An antibody against a helical surface of a rubrerythrin diiron-binding domain

A binder at this site has to cover greasy side chains while accommodating the polar and charged groups around them. The target, a rubrerythrin diiron-binding domain-containing protein from an Aerophobetes bacterium, presents a helical surface with lysines at one end, tyrosine and isoleucines in the middle, and acids beside an arginine at the other. All structures and changes in binding described here come from computation, and none from experiment.

Target sequence: MTEKEKLLLALKSALDLEEDFIVKLVPIYQSLVRFSELSEKEKKYVENILSIMESDSVEHKRIVESLIKKIKMEEKDGYQEDAL

Starting antibody Fv: VH: QVQLQQSDAELVKPGASVKISCKASGYDFDFIIMHWVKQKPEQGLEWIGYIFDDISRTKYNEKFKGKATLTADKSSSTAYMQLNSLTSEDSAVYFCKMHGTPYWGQGTTLTVSS VL: DIVMTQSQKFMSTSLGNRVSVTCKASQNVGYSVAWFQQKPGQSPKTLIYSASNRASGVPDRFTGSGSGTDFTLTINNVQSEDLAEYFCQQYYSYPFTFGGGTKLEIK

In silico complex, binder last:
Amino acid sequence: MTEKEKLLLALKSALDLEEDFIVKLVPIYQSLVRFSELSEKEKKYVENILSIMESDSVEHKRIVESLIKKIKMEEKDGYQEDAL
Amino acid sequence: QVQLQQSDAELVKPGASVKISCKASGYDFDFIIMHWVKQKPEQGLEWIGYIFDDISRTKYNEKFKGKATLTADKSSSTAYMQLNSLTSEDSAVYFCKMHGTPYWGQGTTLTVSS
Amino acid sequence: DIVMTQSQKFMSTSLGNRVSVTCKASQNVGYSVAWFQQKPGQSPKTLIYSASNRASGVPDRFTGSGSGTDFTLTINNVQSEDLAEYFCQQYYSYPFTFGGGTKLEIK
Repeated sequence: MTEKEKLLLALKSALDLEEDFIVKLVPIYQSLVRFSELSEKEKKYVENILSIMESDSVEHKRIVESLIKKIKMEEKDGYQEDAL
Repeated sequence: QVQLQQSDAELVKPGASVKISCKASGYDFDFIIMHWVKQKPEQGLEWIGYIFDDISRTKYNEKFKGKATLTADKSSSTAYMQLNSLTSEDSAVYFCKMHGTPYWGQGTTLTVSS
Repeated sequence: DIVMTQSQKFMSTSLGNRVSVTCKASQNVGYSVAWFQQKPGQSPKTLIYSASNRASGVPDRFTGSGSGTDFTLTINNVQSEDLAEYFCQQYYSYPFTFGGGTKLEIK
């Protein structure tokens, strides 16, 4: 497996983690907060945190997708940065 | 009842800076994510960014990085937005808005004129 | 940036009628949409968050629906105090963006 292929697999794994958080974990935590014994202020606070974390994950996903696209489109890359 | 009281309207010259305040009352400031929004009469609403002081977090719309600086003072329950290097394009009404609630400030009108 | 499109800039209706304000996102935003009401000369007020959840103190004649790219704010039994401009906003992806607004006129 080439170094390029290893990097693409790692970036794909990062995408999967962000997607799992957005699609699976956020709804689970929202449900846990909804049915908790927390006060209304505490529920709102946690909901606000979850909202910001979700938006951050969407941003991370977009950045990783952009990186993958750039790497796949790079045909003329003549640099080998292996020595460091 | 929660209230967001913003500072008074400003008339300033190009190149100046202003600092708009937004004081929260009736709510625990430790739990506040404060957004800032720009409204021009014919261009609608633009999100500037937010500050979540509890975790020392600020987030900016890329369009406003370098233009706006968001800060907060927990002891006075006040969020601030500083706008630098003002031009006529910065003339607008600016609102603070509390995340996840119906509450908005009353707006601060900024007029940048020679 | 995700563009939020409100295709009708103006709408006119009569007291007691039902009106629907639409908003279309340029890409999937899940349920992360809010609706705001801005009466003339006033600051906005949040009506709906998470596409369909009414904010505290909002009358139940206001309902939100939709997910993904297509969202609707429905006002049942329109009252005279509903004279306002209505905006949608997505908060799924940075930067958060607003629709252009729909002005509701009451005959």

Residues are numbered sequentially along each chain, not by an antibody numbering scheme. Antibody residues are marked heavy-chain or light-chain. Each mutant is made from the running best, initially the starting Fv, and compared with it.

The first mutant changes heavy-chain arginine 57 to asparagine, and predicted affinity falls sharply. The arginine, in CDR-H2, forms a salt bridge with target Asp56. Asparagine is shorter and neutral, so loss of that charge pair is the likely cause, although the mutant's placement on the target is too uncertain to inspect.

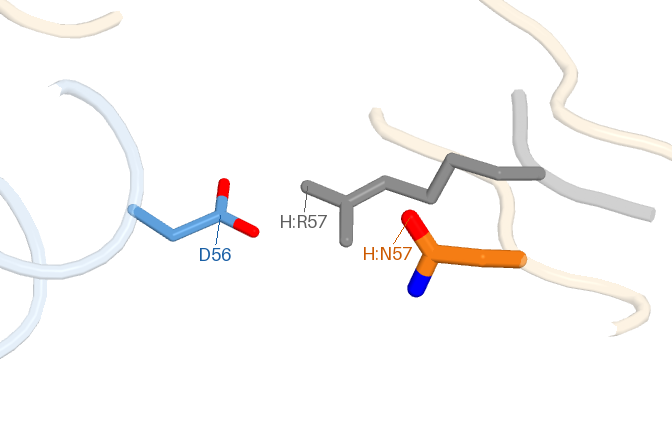
Heavy-chain arginine 57 to asparagine beside target Asp56, with the old side chain gray, the new one orange and target residues blue. Only one of the repeated predictions is pictured each time, with dashes for its possible hydrogen bonds; only those that persist from model to model count as bonds in the text.

Changing heavy-chain isoleucine 33 to tyrosine is predicted to destabilize the complex severely. This CDR-H1 isoleucine rests against target Asn48 and Ile52. No reliable binding geometry emerges with tyrosine, whose ring may be too large for the space.

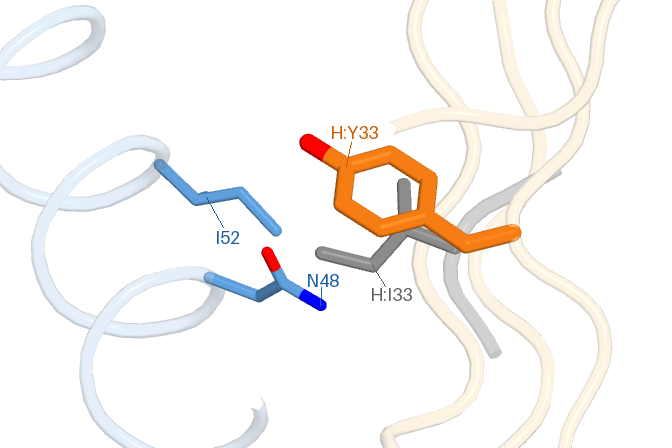
Heavy-chain isoleucine 33 to tyrosine, with target Asn48 and Ile52.

With heavy-chain arginine 57 changed to threonine, predicted affinity is far lower. The docking is again uncertain. Like asparagine, threonine cannot replace the salt bridge to target Asp56, which suggests that polarity without charge or reach is insufficient.

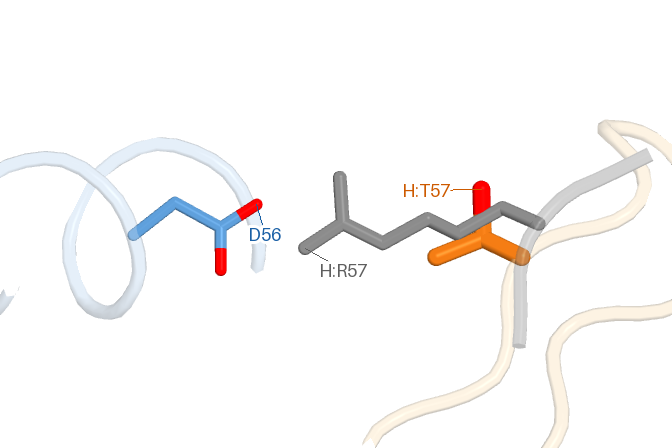
Heavy-chain arginine 57 to threonine, with target Asp56.

The next mutant combines heavy-chain phenylalanine 31 to glycine with heavy-chain phenylalanine 52 to aspartate, and is expected to be a much weaker binder. Both rings lie against target Tyr45, and the one at 52 also covers target Ile49. Removing them and bringing a charge to this nonpolar patch plausibly explains why no clear complex forms in the model, but the shares cannot be separated.

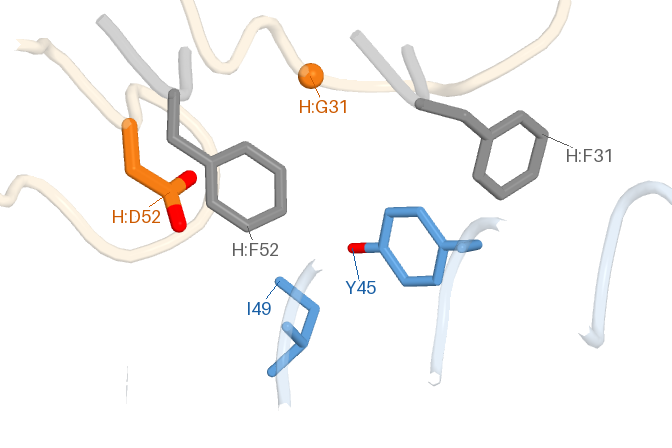
Heavy-chain phenylalanine 31 to glycine and phenylalanine 52 to aspartate, with target Tyr45 and Ile49.

Light-chain serine 32 to leucine, together with light-chain serine 93 to arginine, has a strongly negative predicted effect. The first serine, in CDR-L1, grazes target Glu54, and the second, in CDR-L3, hydrogen-bonds to target Arg62. Leucine may crowd its surroundings, and the new arginine may repel the target's. With both changed and the geometry unresolved, either could be responsible.

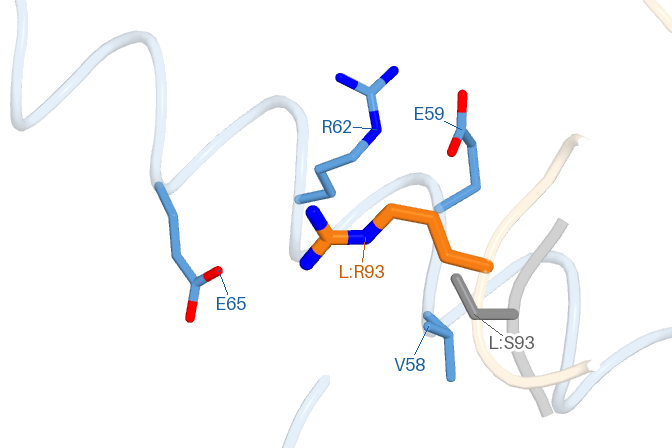
Light-chain serine 93 to arginine, with target Val58, Glu59, Arg62 and Glu65.

Heavy-chain tyrosine 27 to alanine leaves predicted affinity essentially unchanged. The CDR-H1 tyrosine only brushes target Lys44, and alanine makes no consistent contact. The hydrogen bond from heavy-chain Asp54 to target Tyr45 also disappears, so neither interaction seems essential. The running best keeps its tyrosine.

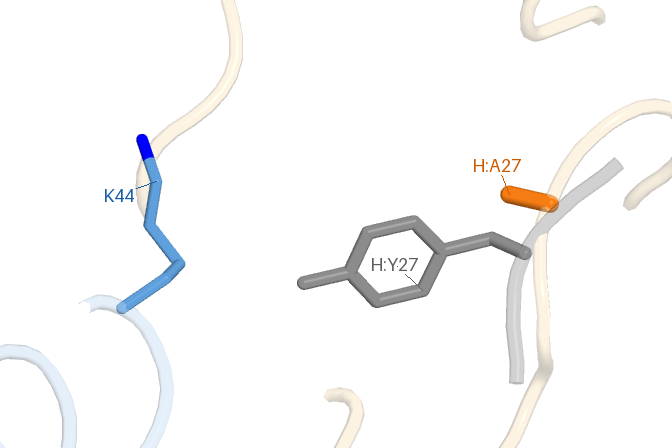
Heavy-chain tyrosine 27 to alanine, with target Lys44.

When light-chain serine 32 becomes threonine, predicted affinity falls. The serine's slight contact with target Glu54 does little to explain this, and the mutant's position on the target is poorly defined. There may be little room for an added methyl group, which would also fit the earlier leucine mutant.

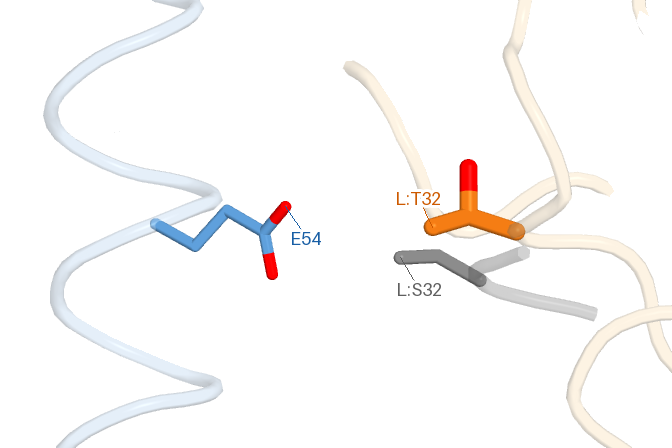
Light-chain serine 32 to threonine, with target Glu54.

For light-chain tyrosine 91 to phenylalanine, the predicted effect is neutral. This CDR-L3 residue hydrogen-bonds to target Ser55 through its backbone, and phenylalanine does the same. The hydroxyl appears dispensable, but removing it offers no advantage, so tyrosine stays.

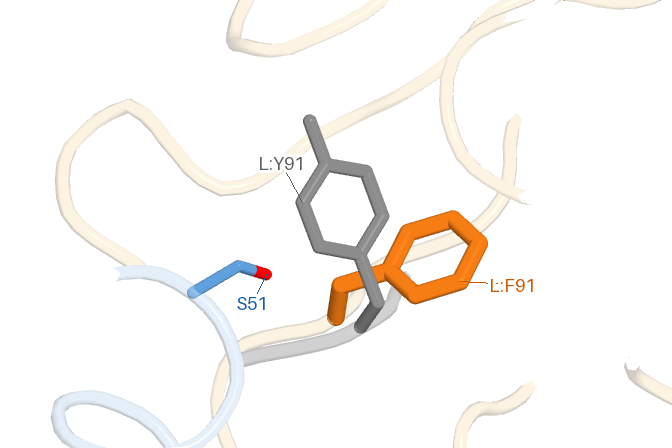
Light-chain tyrosine 91 to phenylalanine, with target Ser51.

Pairing heavy-chain arginine 57 to lysine with light-chain serine 93 to glutamate raises predicted affinity. Lysine keeps the salt bridge to target Asp56. Glutamate replaces the serine's hydrogen bond to target Arg62 with a salt bridge, and lies against both that arginine and target Val58. Heavy-chain His99 also gains a backbone hydrogen bond to target Asn48. The new charge pair is an attractive explanation, but neither substitution is tested alone. Both enter the running best.

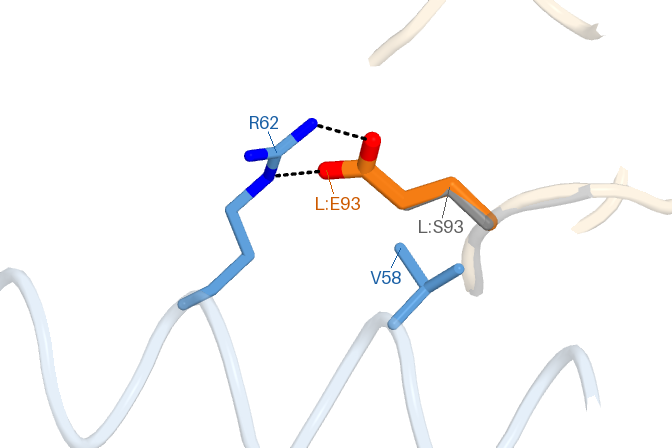
Light-chain serine 93 to glutamate, with target Val58 and Arg62.

On this background, heavy-chain phenylalanine 31 to glycine makes little difference to predicted affinity. Contact with target Tyr45 dwindles, and the backbone bond from heavy-chain His99 to target Asn48 is lost. This tolerance points to heavy-chain position 52 as the likelier trouble in the earlier double mutant, though the backgrounds differ. Glycine is not carried forward.

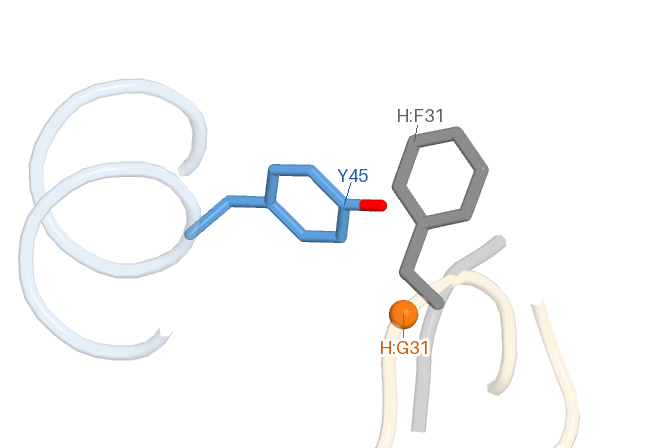
Heavy-chain phenylalanine 31 to glycine, with target Tyr45.

Heavy-chain phenylalanine 31 to tyrosine is predicted to stabilize the complex. The ring stays against target Tyr45, and the residue now hydrogen-bonds to target Asn48. Heavy-chain Asp30 gains a salt bridge to target Lys41, and heavy-chain His99 gains a hydrogen bond to target Ser51. Backbone bonds from that histidine to target Asn48 and from light-chain Tyr91 to target Ser55 disappear. Since glycine does about as well as phenylalanine, the benefit probably comes from the hydroxyl and the accompanying adjustments. This mutant becomes the running best.

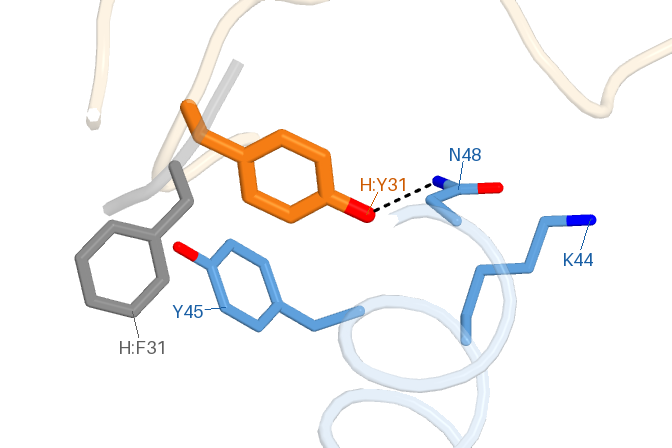
Heavy-chain phenylalanine 31 to tyrosine, with target Lys44, Tyr45 and Asn48.

Substituting heavy-chain isoleucine 33 to asparagine gives a lower predicted affinity. Close contact with target Asn48 almost vanishes, and new packing by heavy-chain Phe52 on target Asn48 and heavy-chain Ile55 on target Ile49 does not compensate. Taken with the tyrosine mutant, this suggests a preference for a nonpolar side chain of moderate size.

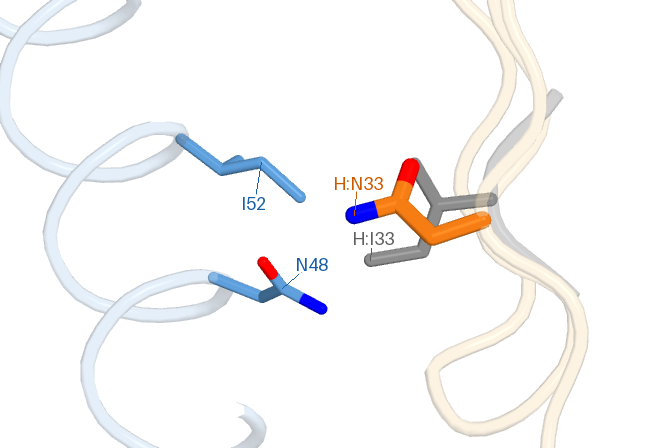
Heavy-chain isoleucine 33 to asparagine, with target Asn48 and Ile52.

Heavy-chain histidine 99 to tyrosine is expected to make a far weaker binder. The CDR-H3 histidine sits against target Asn48 and Ile52 and hydrogen-bonds to target Ser51, whereas tyrosine retains only the Asn48 contact. Heavy-chain Phe29 now meets target Lys41, while the heavy-chain Asp30 salt bridge and heavy-chain Tyr31 hydrogen bond are lost. The larger ring apparently cannot reproduce the histidine's fit and shifts the antibody.

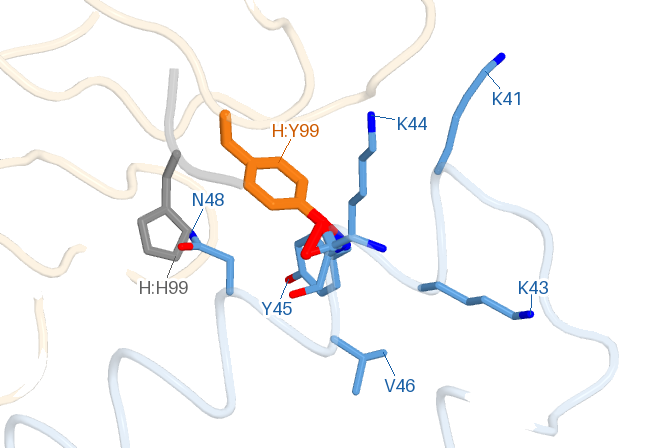
Heavy-chain histidine 99 to tyrosine, with the old binder laid onto the new pose near target Lys41, Lys44, Tyr45 and Asn48.

The predicted effect of heavy-chain tyrosine 50 to histidine is negative. The CDR-H2 tyrosine covers target Ile52, which histidine hardly reaches. A smaller, more polar ring is probably a poorer partner for that aliphatic side chain.

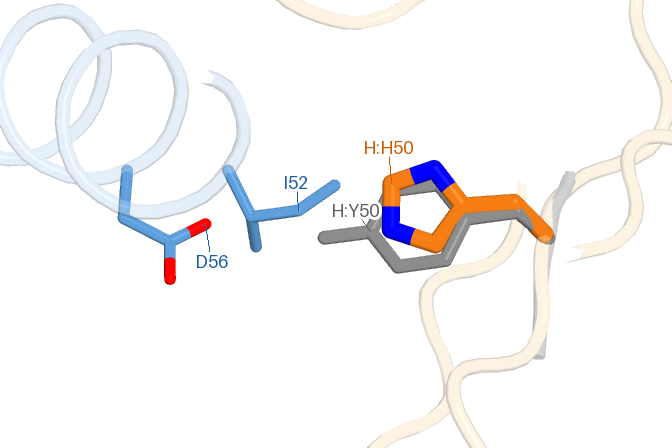
Heavy-chain tyrosine 50 to histidine, with target Ile52 and Asp56.

Predicted affinity falls when light-chain glutamate 93 becomes tryptophan. The indole still lies against target Val58 and Arg62, but the salt bridge is gone. A backbone hydrogen bond gained between light-chain Tyr94 and target Arg62 does not make up for it. Complementary charge therefore seems to matter more here than bulk.

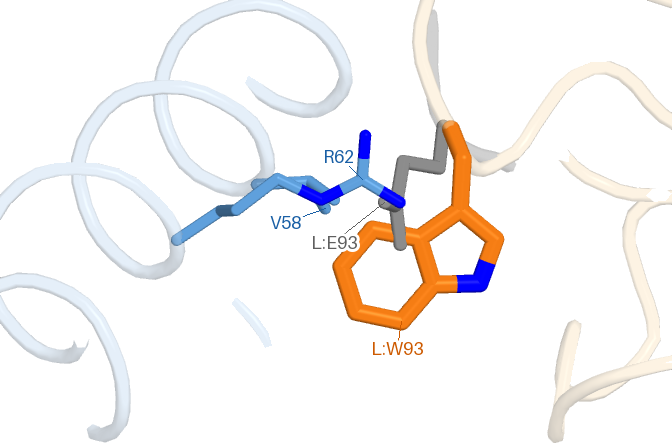
Light-chain glutamate 93 to tryptophan, with target Val58 and Arg62.

With heavy-chain glycine 100 changed to leucine, predicted affinity rises. This CDR-H3 position keeps its backbone hydrogen bond to target Lys44. Heavy-chain Tyr31 gains packing against target Lys41 but loses its hydrogen bond to target Asn48. The heavy-chain Asp30 salt bridge goes, and light-chain Tyr91 recovers its backbone bond to target Ser55. These exchanges do not clearly explain the gain, though replacing a flexible glycine may steady the loop. The leucine is carried forward.

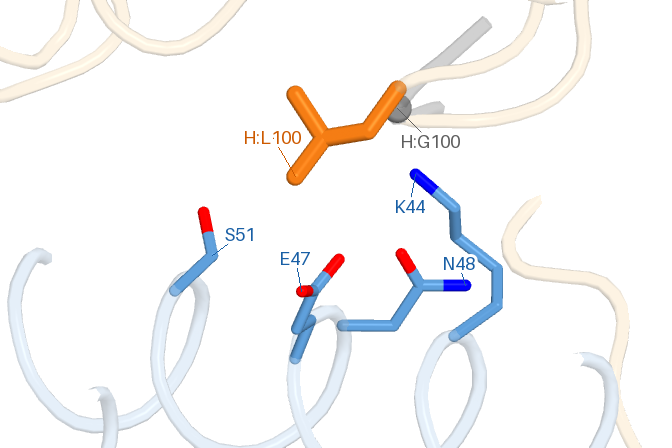
Heavy-chain glycine 100 to leucine, with target Lys44, Glu47, Asn48 and Ser51.

This last mutant is the best overall, carrying heavy-chain Tyr31, Lys57 and Leu100 and light-chain Glu93. Its predicted affinity is far higher than that of the starting Fv, and its interface is modelled with confidence.

Final antibody Fv: VH: QVQLQQSDAELVKPGASVKISCKASGYDFDYIIMHWVKQKPEQGLEWIGYIFDDISKTKYNEKFKGKATLTADKSSSTAYMQLNSLTSEDSAVYFCKMHLTPYWGQGTTLTVSS VL: DIVMTQSQKFMSTSLGNRVSVTCKASQNVGYSVAWFQQKPGQSPKTLIYSASNRASGVPDRFTGSGSGTDFTLTINNVQSEDLAEYFCQQYYEYPFTFGGGTKLEIK

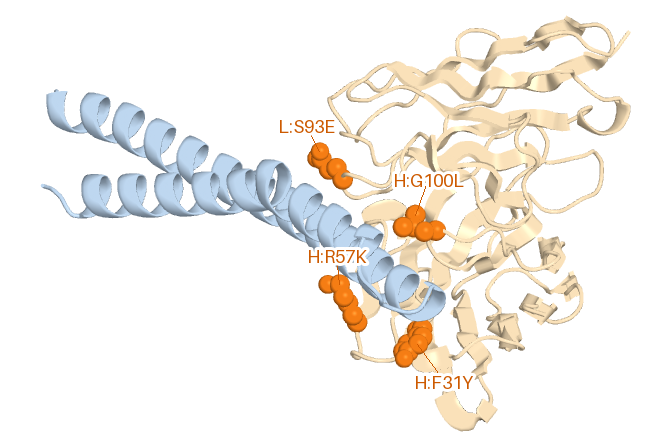
The whole final complex, with the target pale blue, the binder pale orange and side chains that differ from the start as orange spheres.

The predictions favor a close-fitting nonpolar cover over target Tyr45, Ile49 and Ile52, supplied by aromatic rings at heavy-chain 50 and 52 and isoleucine at heavy-chain 33. Beside this patch they favor tyrosine at heavy-chain 31, histidine at heavy-chain 99 to bond with target Ser51, and leucine over glycine at heavy-chain 100.

Farther along the helix they favor matched charges, with a long basic side chain at heavy-chain 57 for target Asp56 and glutamate at light-chain 93 for target Arg62. Heavy-chain Lys59 pairs with target Glu59, and light-chain Tyr92, Tyr94 and Phe96 cover the stretch from target Ser55 to Glu59, although these positions remain untested.

The predictions disfavor short neutral residues at heavy-chain 57, tyrosine at heavy-chain 33 or 99, and asparagine at heavy-chain 33 or histidine at heavy-chain 50. They also argue against enlarging light-chain Ser32 or giving up the acid at light-chain 93. On the less direct evidence of double mutants, an acid at heavy-chain 52 and a base at light-chain 93 are best avoided too.